# Minibinder design against a MaoC-like domain

The target, a MaoC-like domain-containing protein from the Nitrospinae/Tectomicrobia group: MTGNVSRENLPPAGDLAPGDKIPGAARTVGREQILKYNRYVTGGEDTLNIHTDDETARRAGLPRAIATGRHPVSFISEHLVDLFGVGFCAGGEIDVAFVKPIFPGDILTLTAEVREILPKGDGRRVVLDVALVNQEGAPVTVGSASGLVSSD

The starting binder, 65 residues long: MKMSPEEAREFLDERFEEFAEIFDIKFSRRNLRYLRFVVFAQLLGDEEDGRFRVKLNREDLRRFL

Backbone model:
């Protein structure tokens, strides 16, 4: 099982309308995942930086190491693949700002709301306002994302 | 020395769990290639001034798959 409450509860993308809310599941960003993600994006090297080392982060004015902002963007991407399928991969977009640090143990919930639906060829582009919100109710990543829905 | 079908399934399941652990994403076998493509595209995304942008297209998907 892919663990997919969000997948089982998702409406067909073709039925989406402006104002529809399509939240994603809450996800924990663990320290081990932060370190594994860093090794993946750096090609397997363990370097000391604000994402891998608490002392380095403290020297930079943070209380401890923080996640790379791109790491939890994967939660947005997963939601969009679940919603749009190939329509996300073949023409989707993500455009977000990293507005607060993400610490180990943070629990991020994806919020998404349909902002607009634009014609695109014989189909449509569905544009969502998206945010990742931490366990204290604060947005940490905010912006927009979109995917394609074919006419048939 | 040949793996049984069950041993091969367990090997693949272990590998999928490793990927899910790295990305903290729930995978389905149907979506795995698309999710891998999206992660690679995110590595190539444009990050400037605290913003991150990625645009996906069919040609890049075809080349990846």
């Amino acid at each position: 099982m892919t663990g997919n409450v969000s997948r089982e509860n998702l409406p067909p993308a073709g039925d989406l309308a402006p104002g529809d809310k399509i939240p994603g599941a809450a996800r924990t960003v663990g320290r081990e995942q932060i370190l594994k993600y860093n090794r993946y994006v750096t090609g397997g090297e363990d370097t000391l930086n604000i994402h891998t080392d608490d002392e380095t982060a403290r020297r930079a004015g943070l209380p401890r190491a923080i996640a790379t902002g791109r790491h939890p963007v994967s939660f947005i991407s997963e939601h969009l693949v679940d919603l749009f399928g190939v329509g996300f991969c073949a023409g989707g977009e993500i455009d977000v700002a990293f507005v607060k640090p993400i610490f180990p143990g943070d629990i991020l919930t994806l919020t998404a709301e349909v902002r607009e639906i634009l014609p695109k060829g014989d189909g449509r582009r569905v544009v969502l306002d998206v945010a990742l919100v931490n366990q204290e109710g604060a947005p940490v990543t905010v912006g927009s994302a979109s995917g394609l829905v074919s006419s048939d | 020395m040949k793996m049984s079908p069950e041993e091969a399934r367990e090997f693949l399941d272990e590998r999928f769990e490793e990927f899910a652990e790295i990305f903290d994403i729930k995978f389905s076998r149907r979506n795995l290639r698309y999710l891998r493509f999206v992660v690679f595209a995110q590595l190539l995304g444009d990050e400037e001034d605290g913003r991150f942008r990625v645009k996906l297209n069919r040609e890049d998907l075809r080349r990846f798959l």

Binder helix 1 lies against target K36 and Y37. Helix 2 follows the target's helical surface from R70, past S74, S77 and E78, to a nonpolar patch around V81, V86 and C89. Binder strand 2 pairs with the target strand running from E93 to F98.

All structures and outcomes here are computed rather than measured, and real binding may differ. Each variant is built on and compared with the working design, initially the starting binder.

## The paired strands

K55N shortens a binder lysine that rests against target E93. Here's the deal with this variant: it is predicted to bind about the same. The asparagine only grazes target G92 and E93, suggesting that the lysine's contact contributes little. The working design is unchanged.

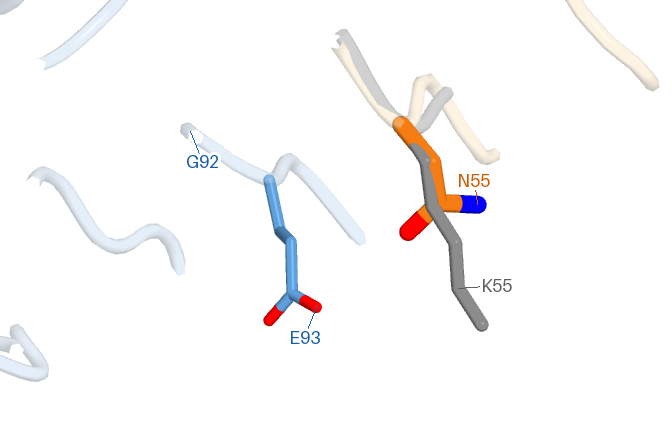
K55N beside target G92 and E93, with the old side chain gray, the new one orange and target residues blue. Here and below, any dashes link polar atoms that lie close in one sampled model; some don't hold up in repeat predictions, and the text doesn't count them.

F52S and V54S put serines in strand 2, where binder F52 touches target R70, V73, V96 and F98, and V54 touches target I94. The pair is worth a look, because it is expected to impair binding. The backbone hydrogen bonds survive, but of this packing only the contact with target F98 remains. Strand pairing probably needs nonpolar bulk alongside it. Neither substitution is kept.

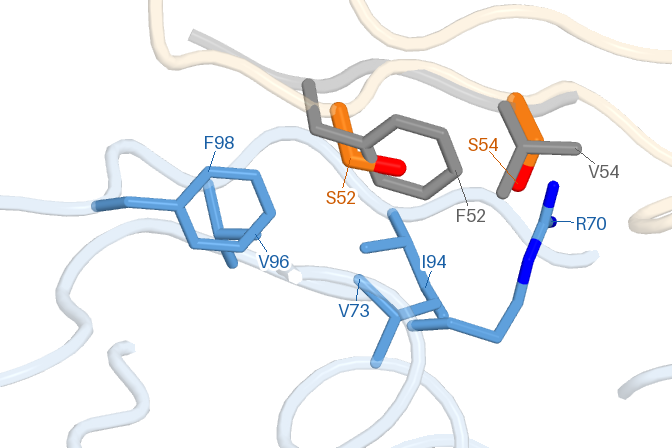
F52S and V54S with target R70, V73, I94, V96 and F98.

## Helices 2 and 3

Q42E charges a helix 2 glutamine that touches target V73 and S74 and hydrogen-bonds to S77. With it, L61F enlarges a helix 3 leucine on target C89. In this variant, predicted recognition of the target is better. Binder E42 hydrogen-bonds to both serines, while F61 covers target V86 as well as C89. Either the carboxylate's fit to the hydroxyls or the broader nonpolar contact could be responsible. Both join the working design.

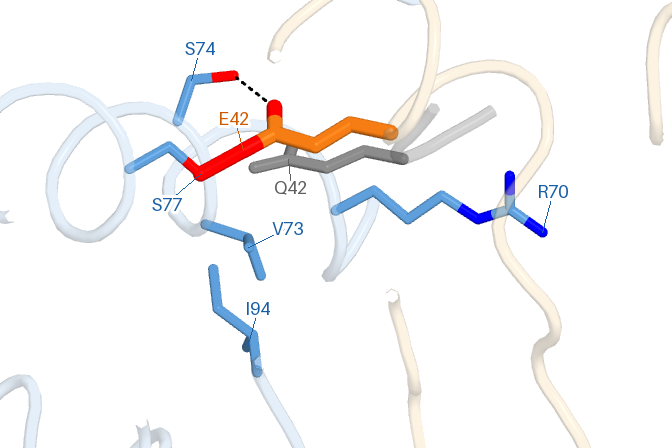
Q42E among target R70, V73, S74 and S77.

N31V replaces a helix 2 asparagine that touches target V81 and hydrogen-bonds to D82, and R58Y replaces a helix 3 arginine on target A90. Flagging this pair: probably looser than the working design, by prediction. The valine meets target E78 and D82 without the hydrogen bond, and the tyrosine retains only a backbone bond to target A90. Either loss may matter, and both substitutions are dropped.

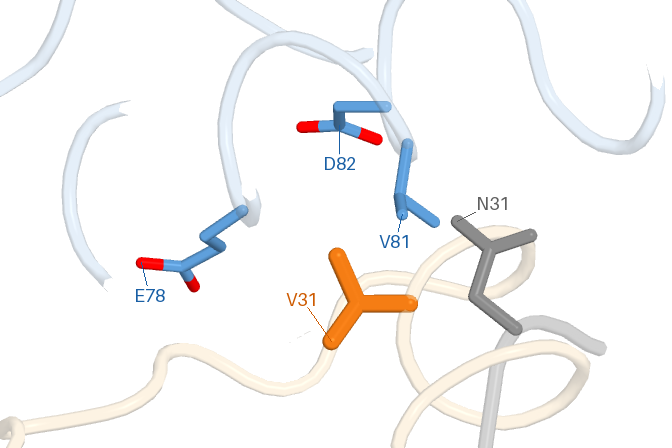
N31V near target E78, V81 and D82.

L35F changes a helix 2 leucine lying against target E78 and V81. So here's the deal with L35F: it binds better in the model. The ring sits against target S77 and E78, and binder F27 gains contacts with target R7 and E78. The larger side chain may fill this surface more fully, and it is carried forward.

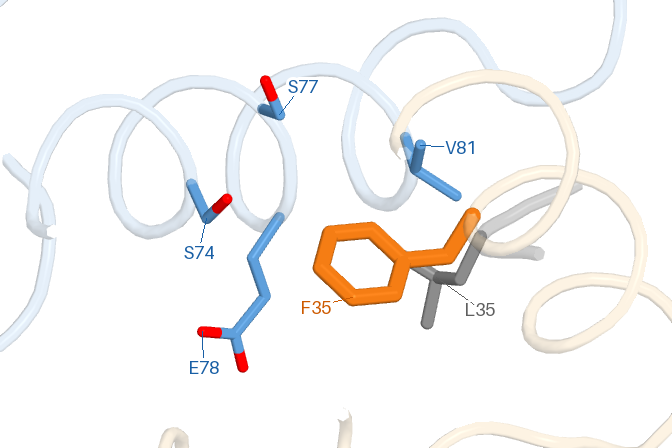
L35F with target S74, S77, E78 and V81.

F27R and Y34A replace two binder rings, the first in a loop touching target R7, E78 and V81, the second in helix 2 over target V81, G85, V86 and C89. They deserve a look, because together they weaken predicted binding. Neither new residue holds a steady contact, so lost aromatic packing is the likely cost. Both rings stay.

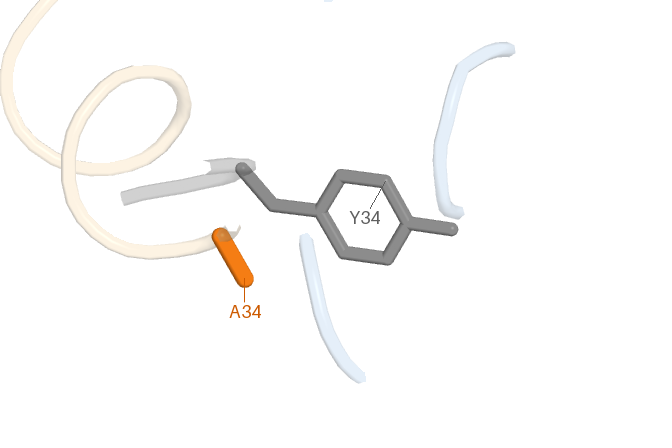
Y34A, with the old binder overlaid on the new pose and no target residue near enough to draw.

## The strands and neighboring helices

G50Y adds a ring to a binder loop glycine whose backbone bonds to target F98. In the G50Y variant, modelled recognition is intact, at about the same level. The bond persists and the ring finds no packing partner, which may explain the lack of change. Glycine is retained.

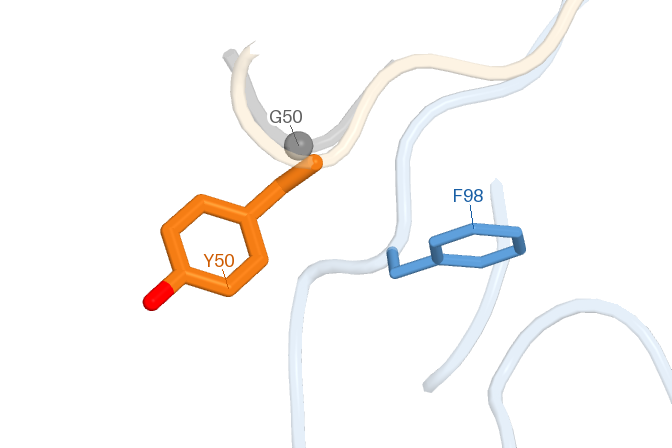
G50Y next to target F98.

E47D shortens a strand 1 glutamate that forms a salt bridge with target R70 and touches F98. N57D alters a binder loop residue that skims target C89, A90 and G91. Flagging these two: the prediction is probably indistinguishable from the working design's. Both aspartates make only faint contact, so the salt bridge seems dispensable. Neither is adopted.

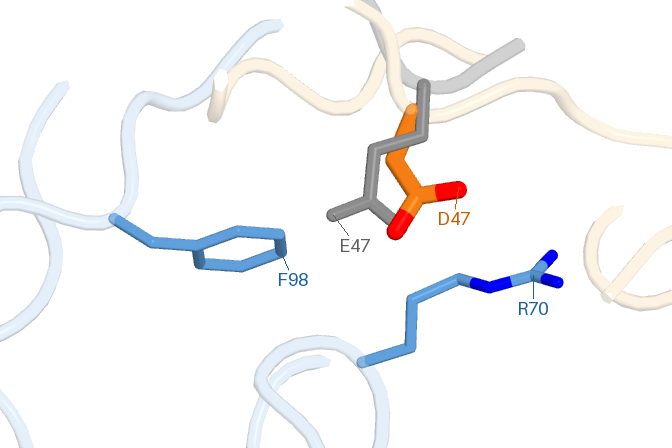
E47D with target R70 and F98.

F37Y and E42K both fall in helix 2, where F37 touches target C89 and E42 hydrogen-bonds to target S74 and S77. The deal here is that predicted binding is far worse. The tyrosine still reaches target C89, but the lysine loses both serine bonds and brings positive charge near target R70. That points to E42K, though it is not tested alone. The pair is discarded.

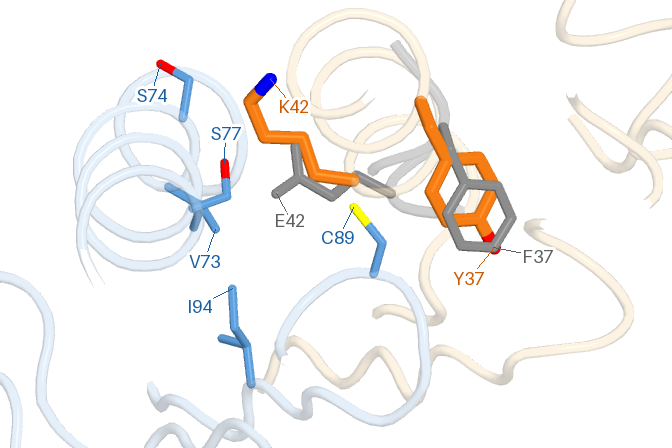
E42K and F37Y with target V73, S74, S77, C89 and I94.

K55Y and R58F replace binder residues resting on target E93 and A90, respectively. This variant is worth noting because it hardly moves predicted binding. The rings keep the same partners, and the backbone bond to target A90 holds, suggesting that neither positive charge is essential. The working design stays as it is.

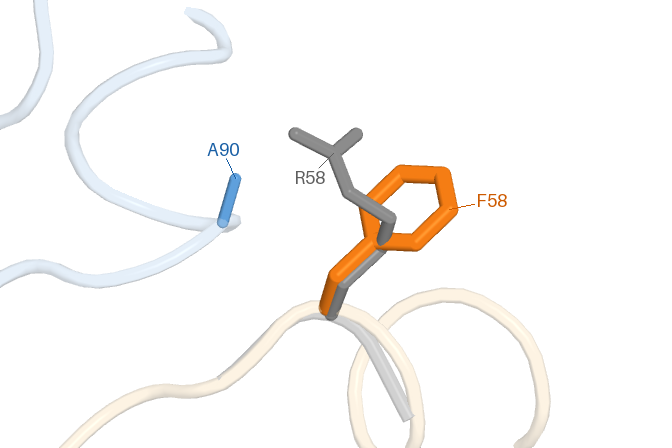
R58F beside target A90.

## Helix 1 and the surface around target R70

F23D replaces a helix 1 ring touching target Y37, H71, S74 and F75, while L43Q replaces a helix 2 leucine on target V41. In this variant, computed recognition is poorer. The aspartate hydrogen-bonds to target H71 and S74 but no longer reaches Y37, and the glutamine makes only glancing contacts. The polar bonds apparently fail to repay the lost packing, so neither substitution is kept.

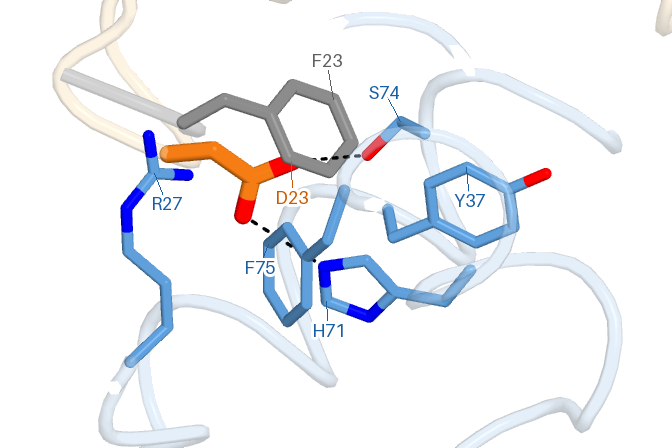
F23D among target R27, Y37, H71, S74 and F75.

F19I changes a helix 1 phenylalanine that leans on target Y37 and Y40. Flagging F19I: expected to be looser than the working design. Isoleucine makes no lasting contact, probably because it is too short to reach the tyrosines. It is set aside.

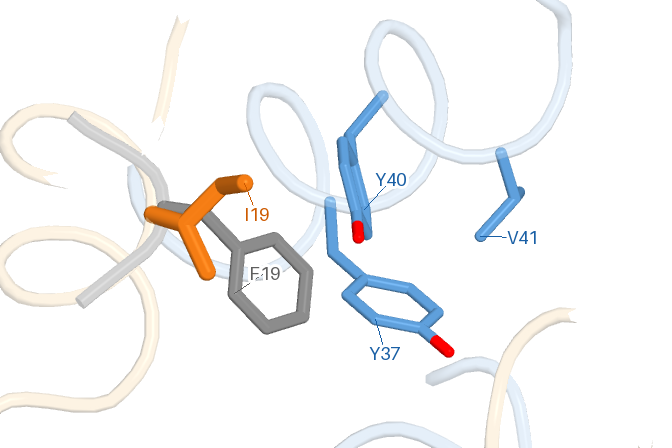
F19I near target Y37, Y40 and V41.

R51H replaces a strand 2 arginine that forms a salt bridge with target D95 and touches V96 and A97. Here's the deal with R51H: predicted binding is about the same. Histidine keeps only the contact with target A97, so this salt bridge also appears to add little. The arginine remains.

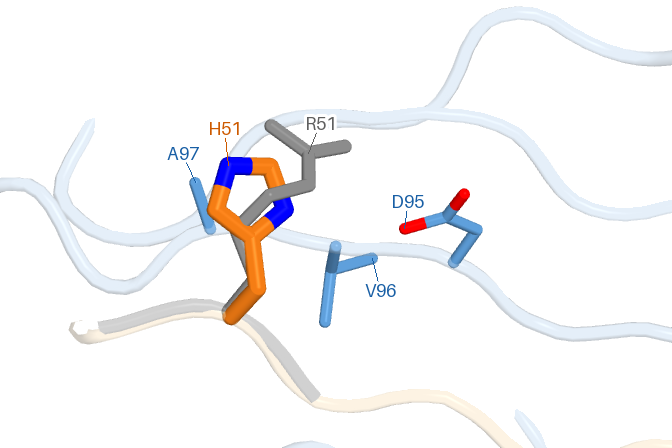
R51H along target D95, V96 and A97.

F52E puts an acid where the strand 2 ring meets target R70, V73 and F98, and N57F changes the binder loop residue skimming target C89 to G91. The pair merits a look, because it impairs modelled binding. Binder F57 remains peripheral. Binder E52 forms a salt bridge with target R70, but binder E47 loses its own and E42 loses its bond to target S74. An added acid may compete with its neighbors and suit the nonpolar contacts poorly. Both substitutions are dropped.

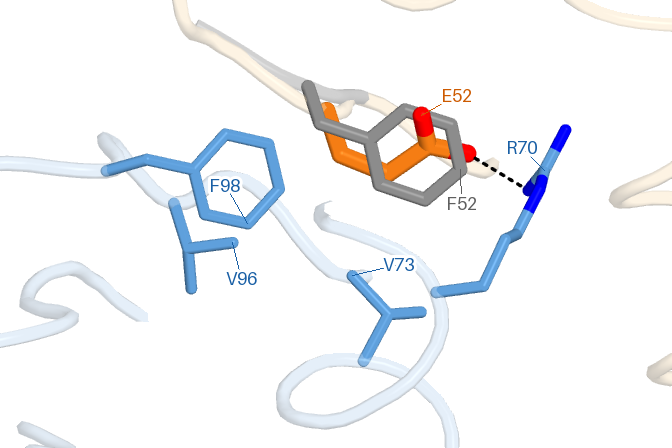
F52E with target R70, V73, V96 and F98.

F19Q removes the binder ring on target Y37 and Y40, and F52M removes the one on target R70, V73 and F98. In this variant, predicted recognition is far poorer. Methionine preserves the old contacts, whereas glutamine only brushes target Y40. This suggests a cost at binder position 19, though methionine may contribute too. Neither is carried forward.

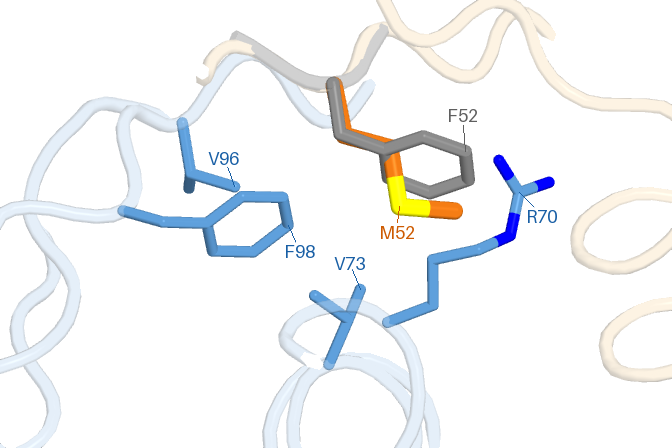
F52M against target R70, V73, V96 and F98.

L43R changes the helix 2 leucine that touches target V41. Flagging L43R: predicted to be far looser than the working design. The arginine makes a backbone hydrogen bond with target R70 but gives up V41, and helix 1 loses contacts with target Q33, Y37 and Y40. A long, charged side chain probably disturbs the packing here. Leucine stays.

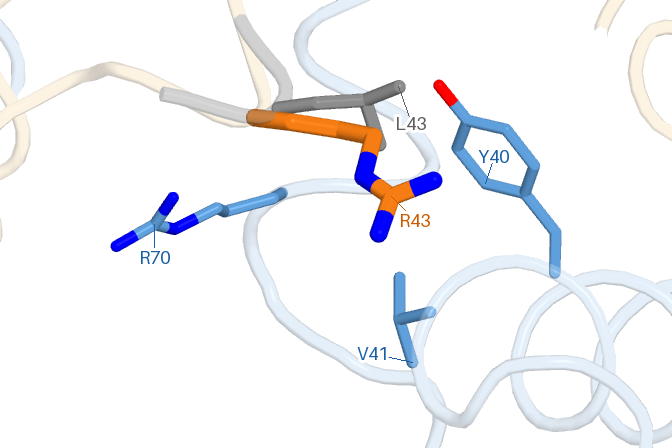
L43R with target Y40, V41 and R70.

F19W enlarges the helix 1 ring resting on target Y37 and Y40. So here's the deal with F19W: it is predicted to bind better. Tryptophan lies against target Y40 and S74 and hydrogen-bonds to the serine, while binder F11 and R15 gain contacts with target V41 and G43. The indole plausibly supplies aromatic reach that isoleucine and glutamine lack, along with an NH donor. It joins the working design.

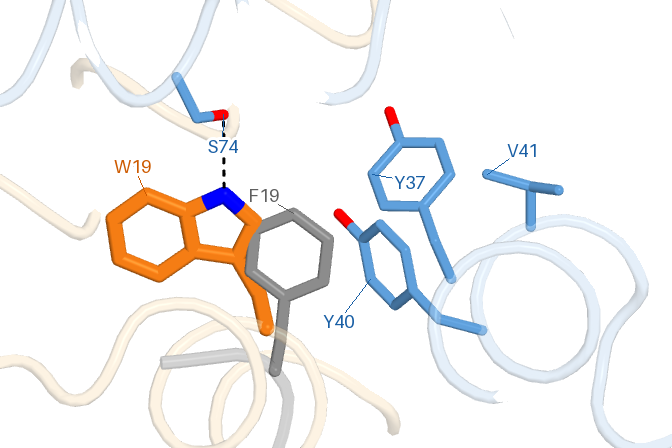
F19W among target Y37, Y40, V41 and S74.

## The whole interface

The best design carries F19W, L35F, Q42E and L61F. It is predicted to bind far better than the starting binder, with a confidently modelled interface.

Its sequence: MKMSPEEAREFLDERFEEWAEIFDIKFSRRNLRYFRFVVFAELLGDEEDGRFRVKLNREDFRRFL

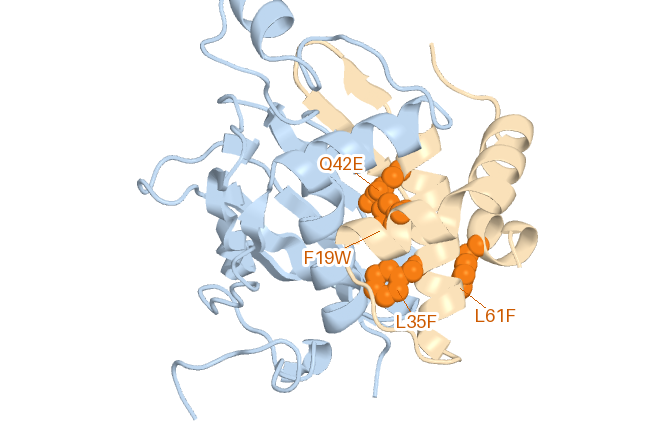
The final complex, with the target pale blue, the binder pale orange and side chains that differ from the start as orange spheres.

The predictions favor a binder that covers the target's helices with aromatic side chains: tryptophan at binder position 19, phenylalanine at 35 and, on evidence from paired substitutions only, rings at 23, 27, 34 and 61. They also favor leucine at 43 and probably glutamate at 42, facing target S74 and S77. Along strand 2, they favor backbone pairing supported by nonpolar F52 and V54.

Binder positions 47, 50, 51 and 55 tolerate the substitutions tried without predicted gain. The changes to avoid are arginine at 43, a smaller nonaromatic residue at 19 and, less certainly, lysine at 42 or polar replacements for the rings at 23, 27 and 52.